# A minibinder against the acetylase RimI: mutations across the interface

## The target surface

The surface covered here is a patch of ribosomal protein S18 acetylase RimI, from Bacillota, where two helices, a glycine-rich loop and the edges of two strands come together. RimI enzymes are known for acetylating the N-terminus of ribosomal protein S18. The sequence used may be a single domain of the protein.

Target sequence: MKIRDIKPQDREVVWDMVNNFYTGTGACLHPLERENFEKTFEECLKEEKTYARMLVIEGEDGLCGYCILAFTWSNEAGGMVVWVEELYFTAQARGKGYGKKVFQWLEKEYSGAKRFRLEATAENQGAIKLYQRLGYEELDYYQMIKE

The patch has three characters. L87, F89, F103, L130, Y131 and L134 offer greasy and aromatic surface. The loop from R94 to K100 alternates glycines with basic residues. The stretch from E123 to A127 presents an acid, polar groups and exposed backbone, with K129 and R133 further along the same helix. T25 and its neighbouring glycines lie at another edge.

The binder is an 87-residue minibinder made of three helices.

Starting design: MRDRRRQRRLRRLRRELDRLSALDYAFAIILLGMPPEDGDYDPQTREALRYVRQVFASGDPARIERVLREVRRRRRIVRRQIRELEQ

The two are predicted to dock like this:
Amino acid sequence: MKIRDIKPQDREVVWDMVNNFYTGTGACLHPLERENFEKTFEECLKEEKTYARMLVIEGEDGLCGYCILAFTWSNEAGGMVVWVEELYFTAQARGKGYGKKVFQWLEKEYSGAKRFRLEATAENQGAIKLYQRLGYEELDYYQMIKE
Amino acid sequence: MRDRRRQRRLRRLRRELDRLSALDYAFAIILLGMPPEDGDYDPQTREALRYVRQVFASGDPARIERVLREVRRRRRIVRRQIRELEQ
């Protein structure tokens, strides 16, 4: 198993995985617009990873997952915060321990980060329990948006 | 007596909630690519993993989503029933 940044030729395979994440796992309420994916993919093709980073997971038979990271700075944490925005594995990758290896890789790759963050809906209690087992804790702030 | 019947119903509902929660957790383990044979899982989670692995082995994404959605739906109902009995 190998973790690497996206390449232009990955576009359609990554789109298929992202679409499956948004429609097939129950993680999201609505399909992702192709236009939004294109903007994110192009941003993550840049050499400089200022806002986001898109990674692919390569197994024995090709691409078998993807991960999208986002970056912020937190005065409270005292430095860089790495957000695990999306993490997805195809059916052939499941049960091989790849998720644990991805989280371990992230901790090594971003050893200078002061905080790792992620989100889960309250209904996704199974994932919340899994993240707690990985050492994640609840951050007790009410989240709000405006668009 | 009403208190004894209420407590028996609560125990039954809590056991059902535990089973449903273990199933939801088993789905998360597999979907997020964690090793399902890890020895650290408690017995109820291991049992749930055996069932959920069969659901994934079907190779049918629609069945996987439907089963997970039903587990979560049923879990919400059971939690509400417990809250109603506890006041």

In the starting model, the binder's helix 1 supplies D24, Y25, A28, I29, I30 and L32. The loop that follows adds G33, M34, P35, P36, D40 and Y41. Helix 2 contributes F56, and helix 3 brings R72, R75 and R76 to the target's E123–Q125 stretch.

All structures and verdicts below come from computational prediction; nothing has been measured at the bench. Each trial is compared with the incumbent, the best design so far, and a mutation is carried forward only when its trial replaces that incumbent.

## Helix 1 against the target's G126–R133 helix

Trial 1 combines D24->E with Y25->V, and the pair is expected to hurt. In the incumbent, D24 hydrogen-bonds to the target backbone at Q125 and G126, while Y25 lies against G126, K129 and L130 and hydrogen-bonds to R133. The variant's placement is too uncertain to read its contacts. Valine has neither an aromatic ring nor a hydroxyl, which may explain part of the loss, but the two mutations cannot be separated. The starting design remains the incumbent.

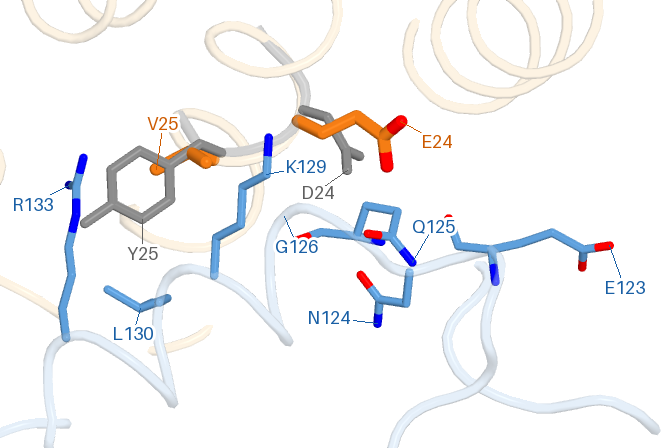
Y25->V and D24->E beside target residues E123, N124, Q125, G126, K129, L130 and R133, with the old side chains gray, the new ones orange and the target blue. Each close-up shows one of several predicted models, with close polar atoms joined by dashes; some don't hold up in repeat predictions, and the text doesn't count them.

Trial 2 pairs Y25->T with L31->F; together they are expected to hurt badly. Y25 has the contacts just described, whereas L31 makes only marginal contact with the target's F89 and R94. The model gives no dependable position for either new residue. Threonine keeps a hydroxyl but loses the ring, so the aromatic surface probably matters. The incumbent stands.

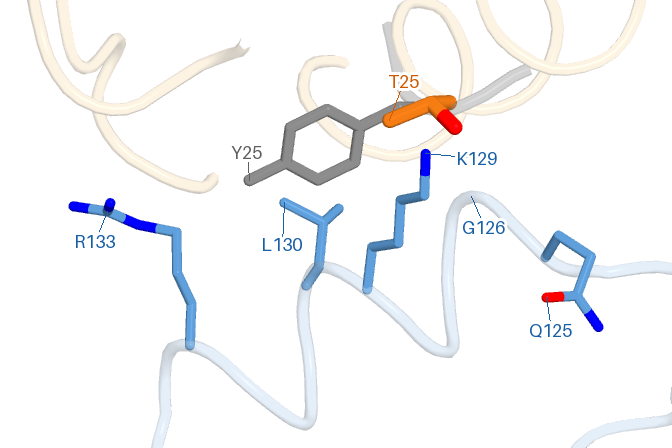
Y25->T beside target residues Q125, G126, K129, L130 and R133.

Trial 3 makes I29->V and L32->V, a double mutation expected to hurt badly. I29 rests on the target's L130, and L32 on L130 and Y131. Both replacements are smaller, so a likely reason is lost hydrophobic contact, though the uncertain variant model cannot confirm it. Neither mutation is kept.

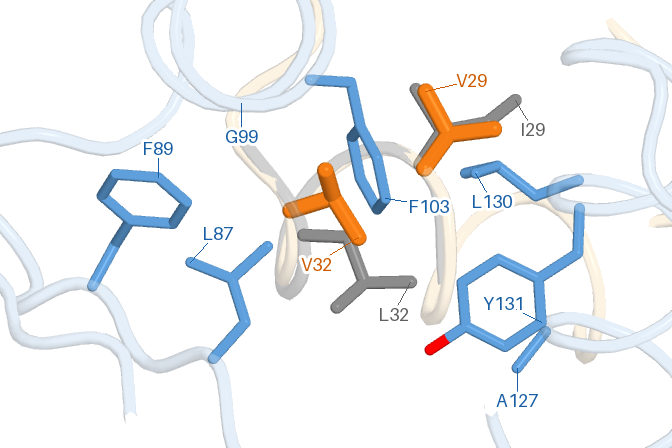
L32->V and I29->V, laid onto the earlier design's pose, beside target residues L87, F89, G99, F103, A127, L130 and Y131.

Trial 4 joins L32->Q to L68->A, and the combination is expected to hurt badly. L32 sits against the target's L130 and Y131; L68, on helix 3, merely grazes T25. Once more the variant has no trustworthy placement. Glutamine puts a polar group where leucine met a largely hydrophobic surface, a plausible cause, but L68->A may also contribute. The incumbent is unchanged.

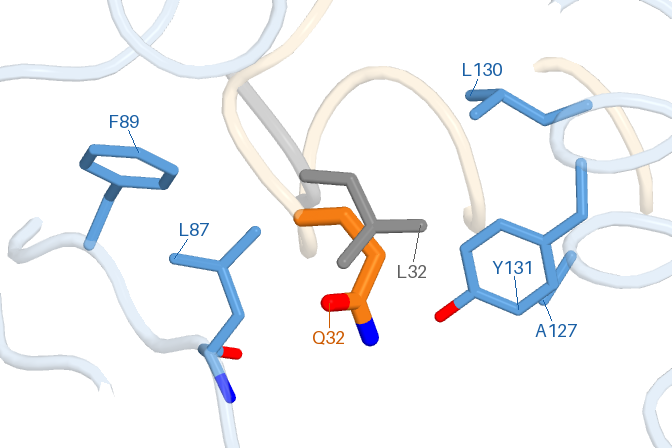
L32->Q, laid onto the earlier design's pose, beside target residues L87, F89, A127, L130 and Y131.

## Helix 1 together with the M34 loop and helix 3

Trial 5 brings Y25->R and M34->E, which are jointly expected to hurt badly. Y25 keeps its ring on the target helix and its hydrogen bond to R133, while M34 contacts G99, K100, F103, L130 and L134. The new interface cannot be resolved. Arginine would bring positive charge near K129 and R133, and glutamate would bring charge to a mostly uncharged pocket; either could be costly. The starting design stays in place.

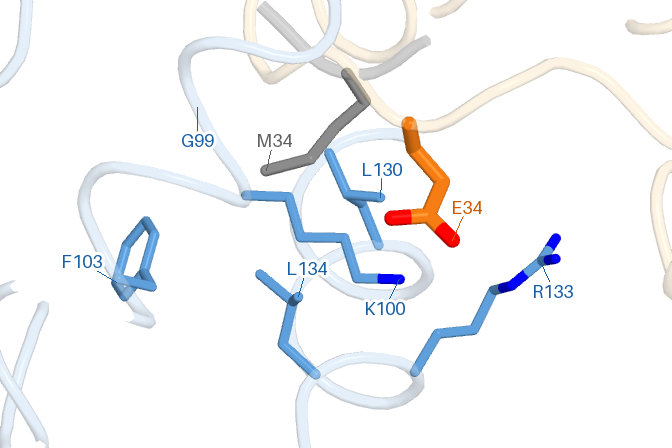
M34->E beside target residues G99, K100, F103, L130, R133 and L134.

Trial 6 tests A28->L with D38->E, a pairing expected to hurt badly. A28 lies against the target's G126 and A127, and D38, in the loop, has only slight contact with K100 and R133. No reliable contacts emerge for the variant. Leucine is much larger than alanine, so crowding at position 28 is a reasonable inference. Neither mutation is carried forward.

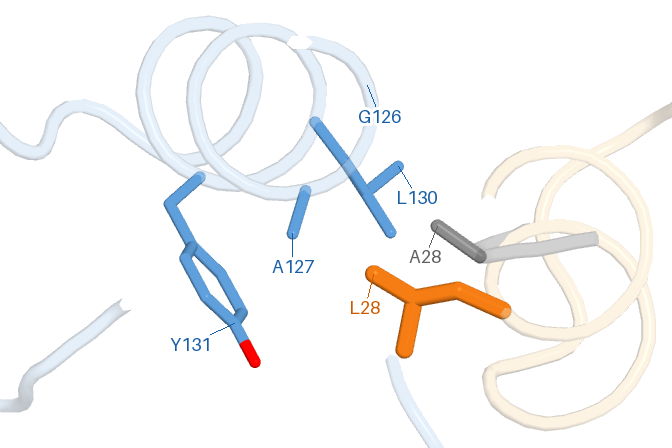
A28->L beside target residues G126, A127, L130 and Y131.

Trial 7 couples A28->L with R72->Q, and the result is expected to hurt badly. A28 again faces G126 and A127; R72, on helix 3, touches N124 and hydrogen-bonds to it. The variant's pose is unsettled. The added bulk at position 28 may be to blame, but the swap of arginine for a shorter, neutral side chain happens at the same time. The incumbent holds.

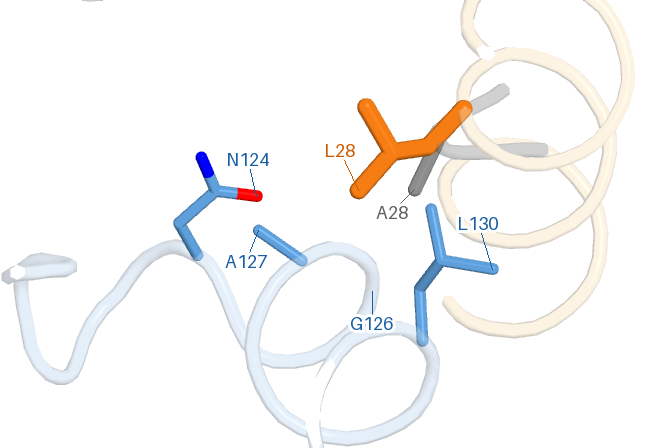
A28->L beside target residues N124, G126, A127 and L130.

Trial 8 introduces Y25->N and M34->D, and these two are expected to hurt badly. Y25 and M34 are among the binder's most widely connected residues, spanning G126 to R133 and G99 to L134 respectively. With the variant's position unclear, only the chemistry can be weighed: asparagine lacks the aromatic ring, and aspartate replaces a greasy side chain with a charged one. The incumbent does not change.

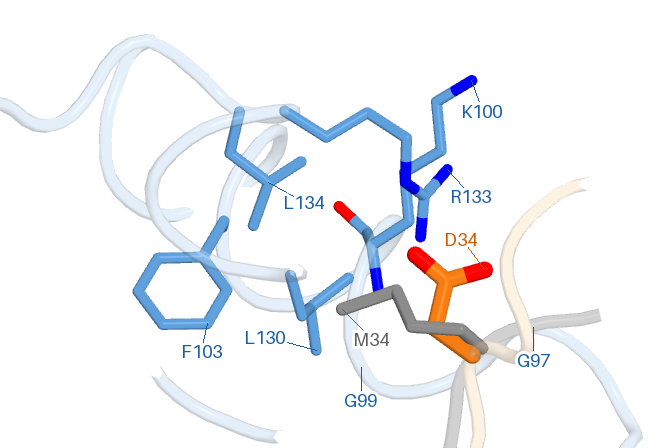
M34->D beside target residues G97, G99, K100, F103, L130, R133 and L134.

Trial 9 places M34->D alongside R75->K, a change expected to hurt. M34 has the same contacts as before, and R75, on helix 3, rests against the target's Q125. The prediction does not settle on an interface. Since lysine preserves the positive charge at position 75, the charge introduced at position 34 is the likelier problem, although this trial does not isolate it. Both mutations are dropped.

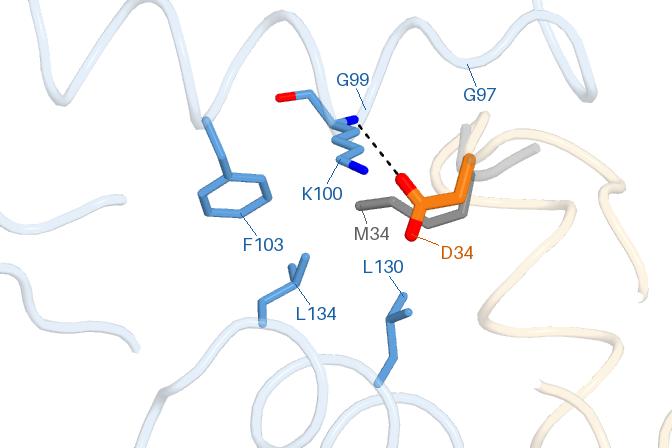
M34->D beside target residues G97, G99, K100, F103, L130 and L134.

Trial 10 unites I29->F with D40->Y; as a pair they are expected to hurt badly. I29 contacts the target's L130, and D40 forms a salt bridge with R133. The variant's contacts cannot be read with confidence. Tyrosine has no negative charge with which to keep that salt bridge, but the larger side chain at position 29 could equally be at fault. The starting design is still the incumbent.

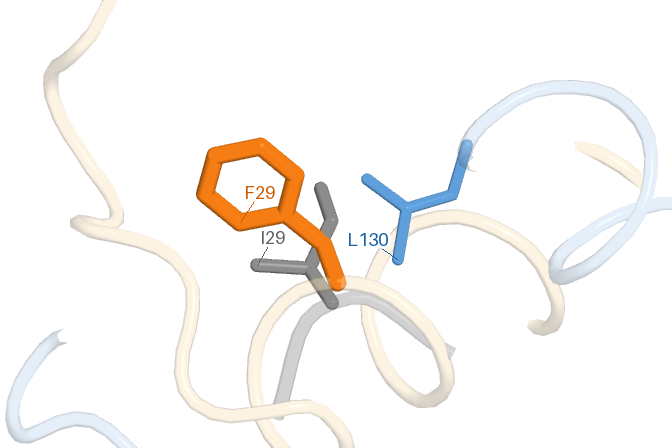
I29->F beside target residue L130.

## The loop facing G95, and its helical neighbours

Trial 11 makes the single mutation P36->D, which is expected to help. P36 rests against the target's G95, whereas D36 has only a marginal contact there. Elsewhere, L32 gains contact with L87 and I29 loses its contact with L130. These shifts do not clearly account for the improvement; an acid near the basic R94–K100 loop may be favorable, though no salt bridge appears. The design with D36 becomes the incumbent.

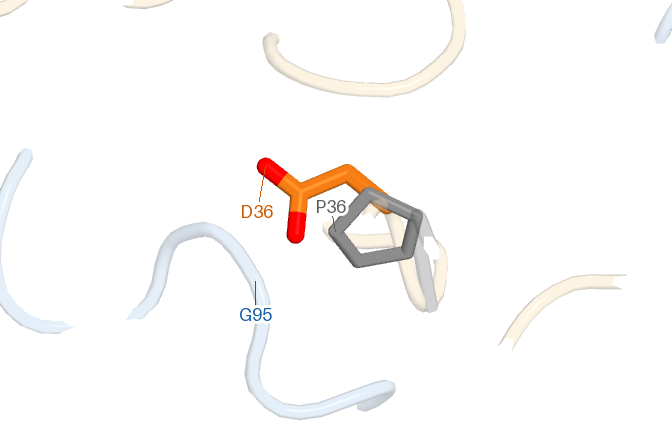
P36->D beside target residue G95.

Trial 12 tries L31->F alone, and it is expected to make no real difference. In the new incumbent L31 lies against the target's T25; F31 keeps that contact and adds one with R94. The larger aromatic side chain is evidently accommodated, but the extra contact brings no clear predicted gain. The incumbent remains the design with D36 and L31.

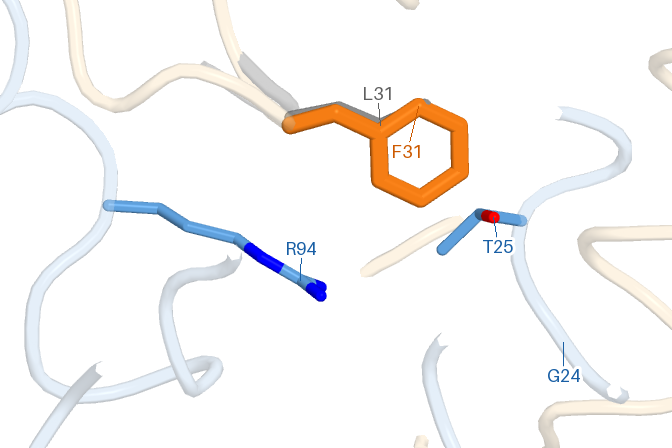
L31->F beside target residues G24, T25 and R94.

Trial 13 sets A28->L beside R72->F, and the double mutant is expected to hurt badly. A28 touches G126 and A127. R72 contacts E123 and N124, with hydrogen bonds to the backbone of E123 and to N124. The variant has no well-defined pose. Phenylalanine cannot replace arginine's charge or side-chain hydrogen bonds, while leucine again adds bulk at position 28; the trial does not divide the blame. Neither enters the incumbent.

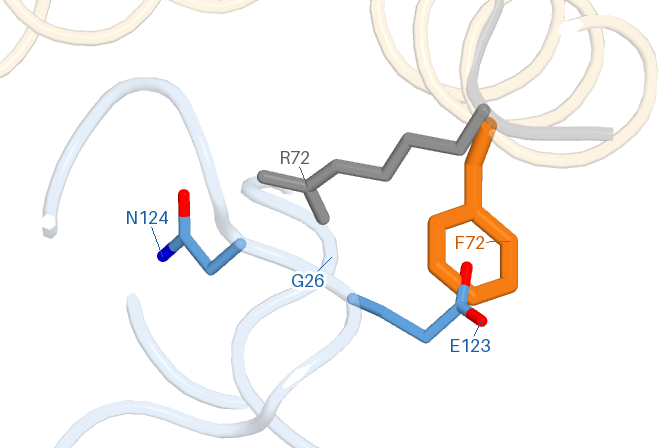
R72->F, laid onto the earlier design's pose, beside target residues G26, E123 and N124.

Trial 14 carries L32->Y and P61->N, a combination expected to hurt. L32 lies against L87, L130 and Y131. Y32 keeps only L130 among these, though its backbone hydrogen-bonds with that of G99. P61's slight contact with G24 disappears in N61. E65 gains contact with T25 and a hydrogen bond to its backbone, while R72 loses E123. The reduced hydrophobic contact at position 32 may outweigh the gains. The incumbent survives.

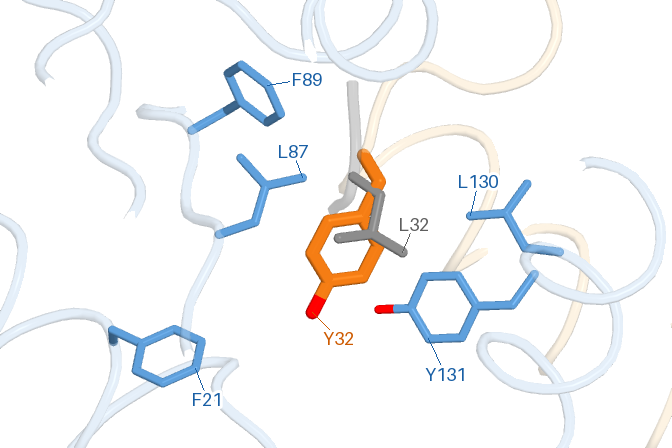
L32->Y beside target residues F21, L87, F89, L130 and Y131.

Trial 15 links L32->F with F56->M, and the two are expected to hurt badly. L32 meets L87, L130 and Y131, while F56, on helix 2, rests against R94. The variant's interface is not reliably placed. Methionine removes the aromatic ring facing R94, a possible cause, but position 32 changes too. The incumbent is retained.

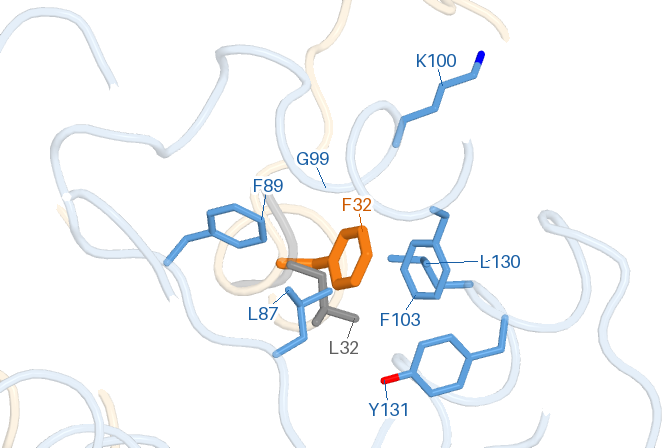
L32->F, laid onto the earlier design's pose, beside target residues L87, F89, G99, K100, F103, L130 and Y131.

## The T25 edge, the glycine-rich loop and position 32

Trial 16 pairs L31->F with E65->Q, and together they are expected to help. F31 keeps L31's contact with the target's T25. E65 only skims T23 and G24, whereas Q65 lies against G24 and T25 and hydrogen-bonds to the backbone of G24 and G26. Because L31->F alone is predicted neutral on this same incumbent, the benefit points towards neutral, polar Q65, or to the two acting together. Both mutations join D36 in the new incumbent.

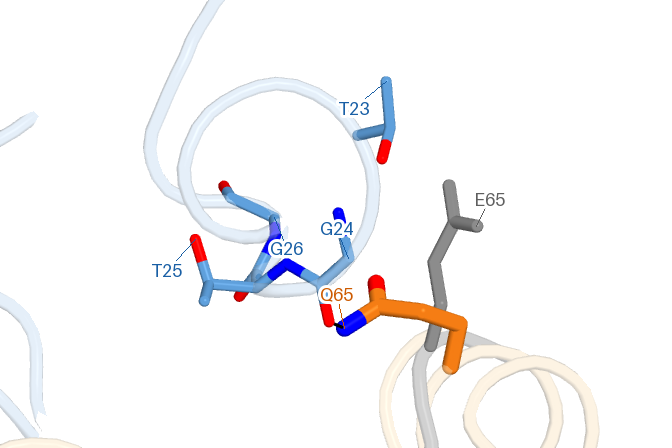
E65->Q beside target residues T23, G24, T25 and G26.

Trial 17 adds R12->E and P35->D, a pair expected to help. Position 12 has no steady target contact before or after. P35 rests against G97; D35 instead contacts G95, and its backbone hydrogen-bonds with that of K96 and G97. I29 regains L130, while G33 loses a backbone hydrogen bond with G97. An acid beside this basic loop is a plausible advantage, but an effect of R12->E within the binder cannot be excluded. Both are carried forward.

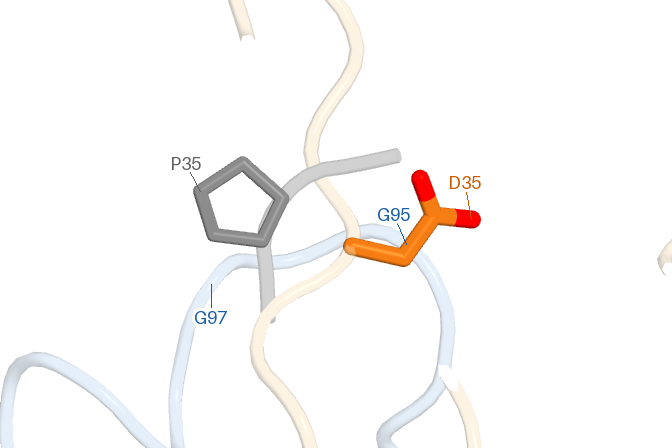
P35->D beside target residues G95 and G97.

Trial 18 applies L32->F and G39->P, which are jointly expected to help. L32 touches L130 and Y131; F32 reaches L87, F103, A127, L130 and Y131, and its backbone hydrogen-bonds with that of G99. D24 gains G126, and G33 exchanges a backbone partner at G99 for one at G97. In return, A28 loses A127 and I29 loses L130. The broader hydrophobic contact of phenylalanine is the likely benefit, though position 39, which has no steady target contact, may also matter. Both mutations enter the incumbent.

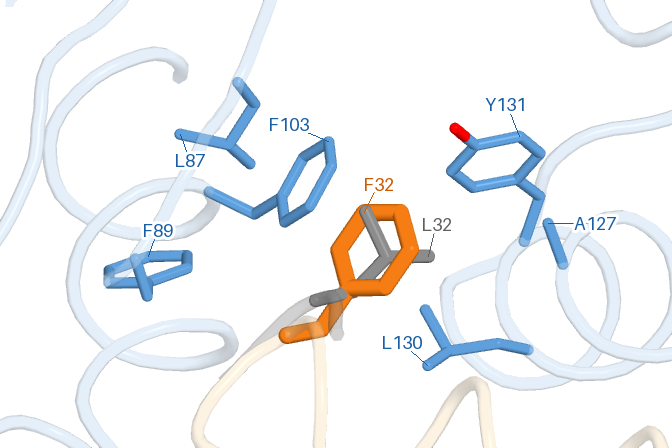
L32->F beside target residues L87, F89, F103, A127, L130 and Y131.

## The whole interface

The design from trial 18 is the overall best, with a confidently modelled interface and a large predicted improvement over the start. It carries R12->E, L31->F, L32->F, P35->D, P36->D, G39->P and E65->Q.

Final design: MRDRRRQRRLRELRRELDRLSALDYAFAIIFFGMDDEDPDYDPQTREALRYVRQVFASGDPARIQRVLREVRRRRRIVRRQIRELEQ

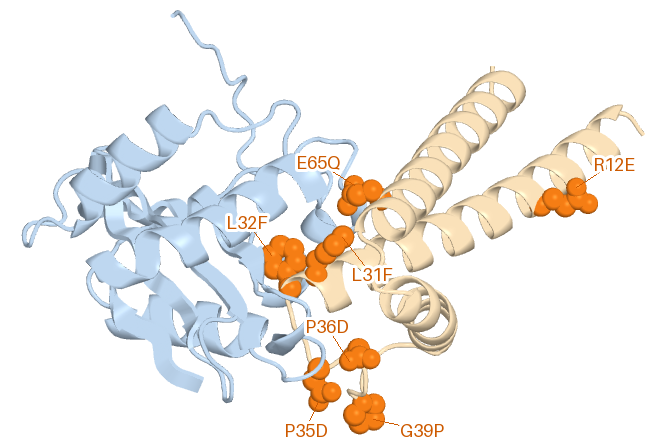
The whole final complex, with the target pale blue, the binder pale orange and the side chains that differ from the start shown as orange spheres.

## What this target wants from a binder

The predictions favor a large hydrophobic side chain at binder position 32, against the target's L87, F103, L130 and Y131. Valine, glutamine and tyrosine all appear in losing trials. Phenylalanine appears in one losing pair, with F56->M, and one winning pair, with G39->P, so its benefit may depend on its surroundings. That contrast also makes F56, which faces R94, worth keeping.

Position 25 favors tyrosine, which offers both a ring for G126, K129 and L130 and a hydrogen bond to R133. Valine, threonine, asparagine and arginine all lose, though never alone. Position 28 seems to need a small residue beside G126: leucine loses with three different partners. Position 34 favors uncharged methionine, since both acids lose in every pairing tried.

Near the target's R94–K100 loop, acids are favored at positions 35 and 36. The case is cleaner for D36, tested alone, than for D35, tested with R12->E. At the T25 edge, glutamine suits position 65, while position 31 accepts leucine or phenylalanine.

On helix 3, R72, R75 and R76 complement the polar E123–Q125 stretch, and R76 forms a salt bridge with E123. Keeping them is sensible, but the evidence is indirect: R72 and R75 change only alongside other suspect mutations, and R76 is never tested. D24 and I29 are similarly unresolved, because their replacements lose only in company.

The main things to avoid are charge at position 34, bulk at position 28 and loss of the aromatic ring at position 25.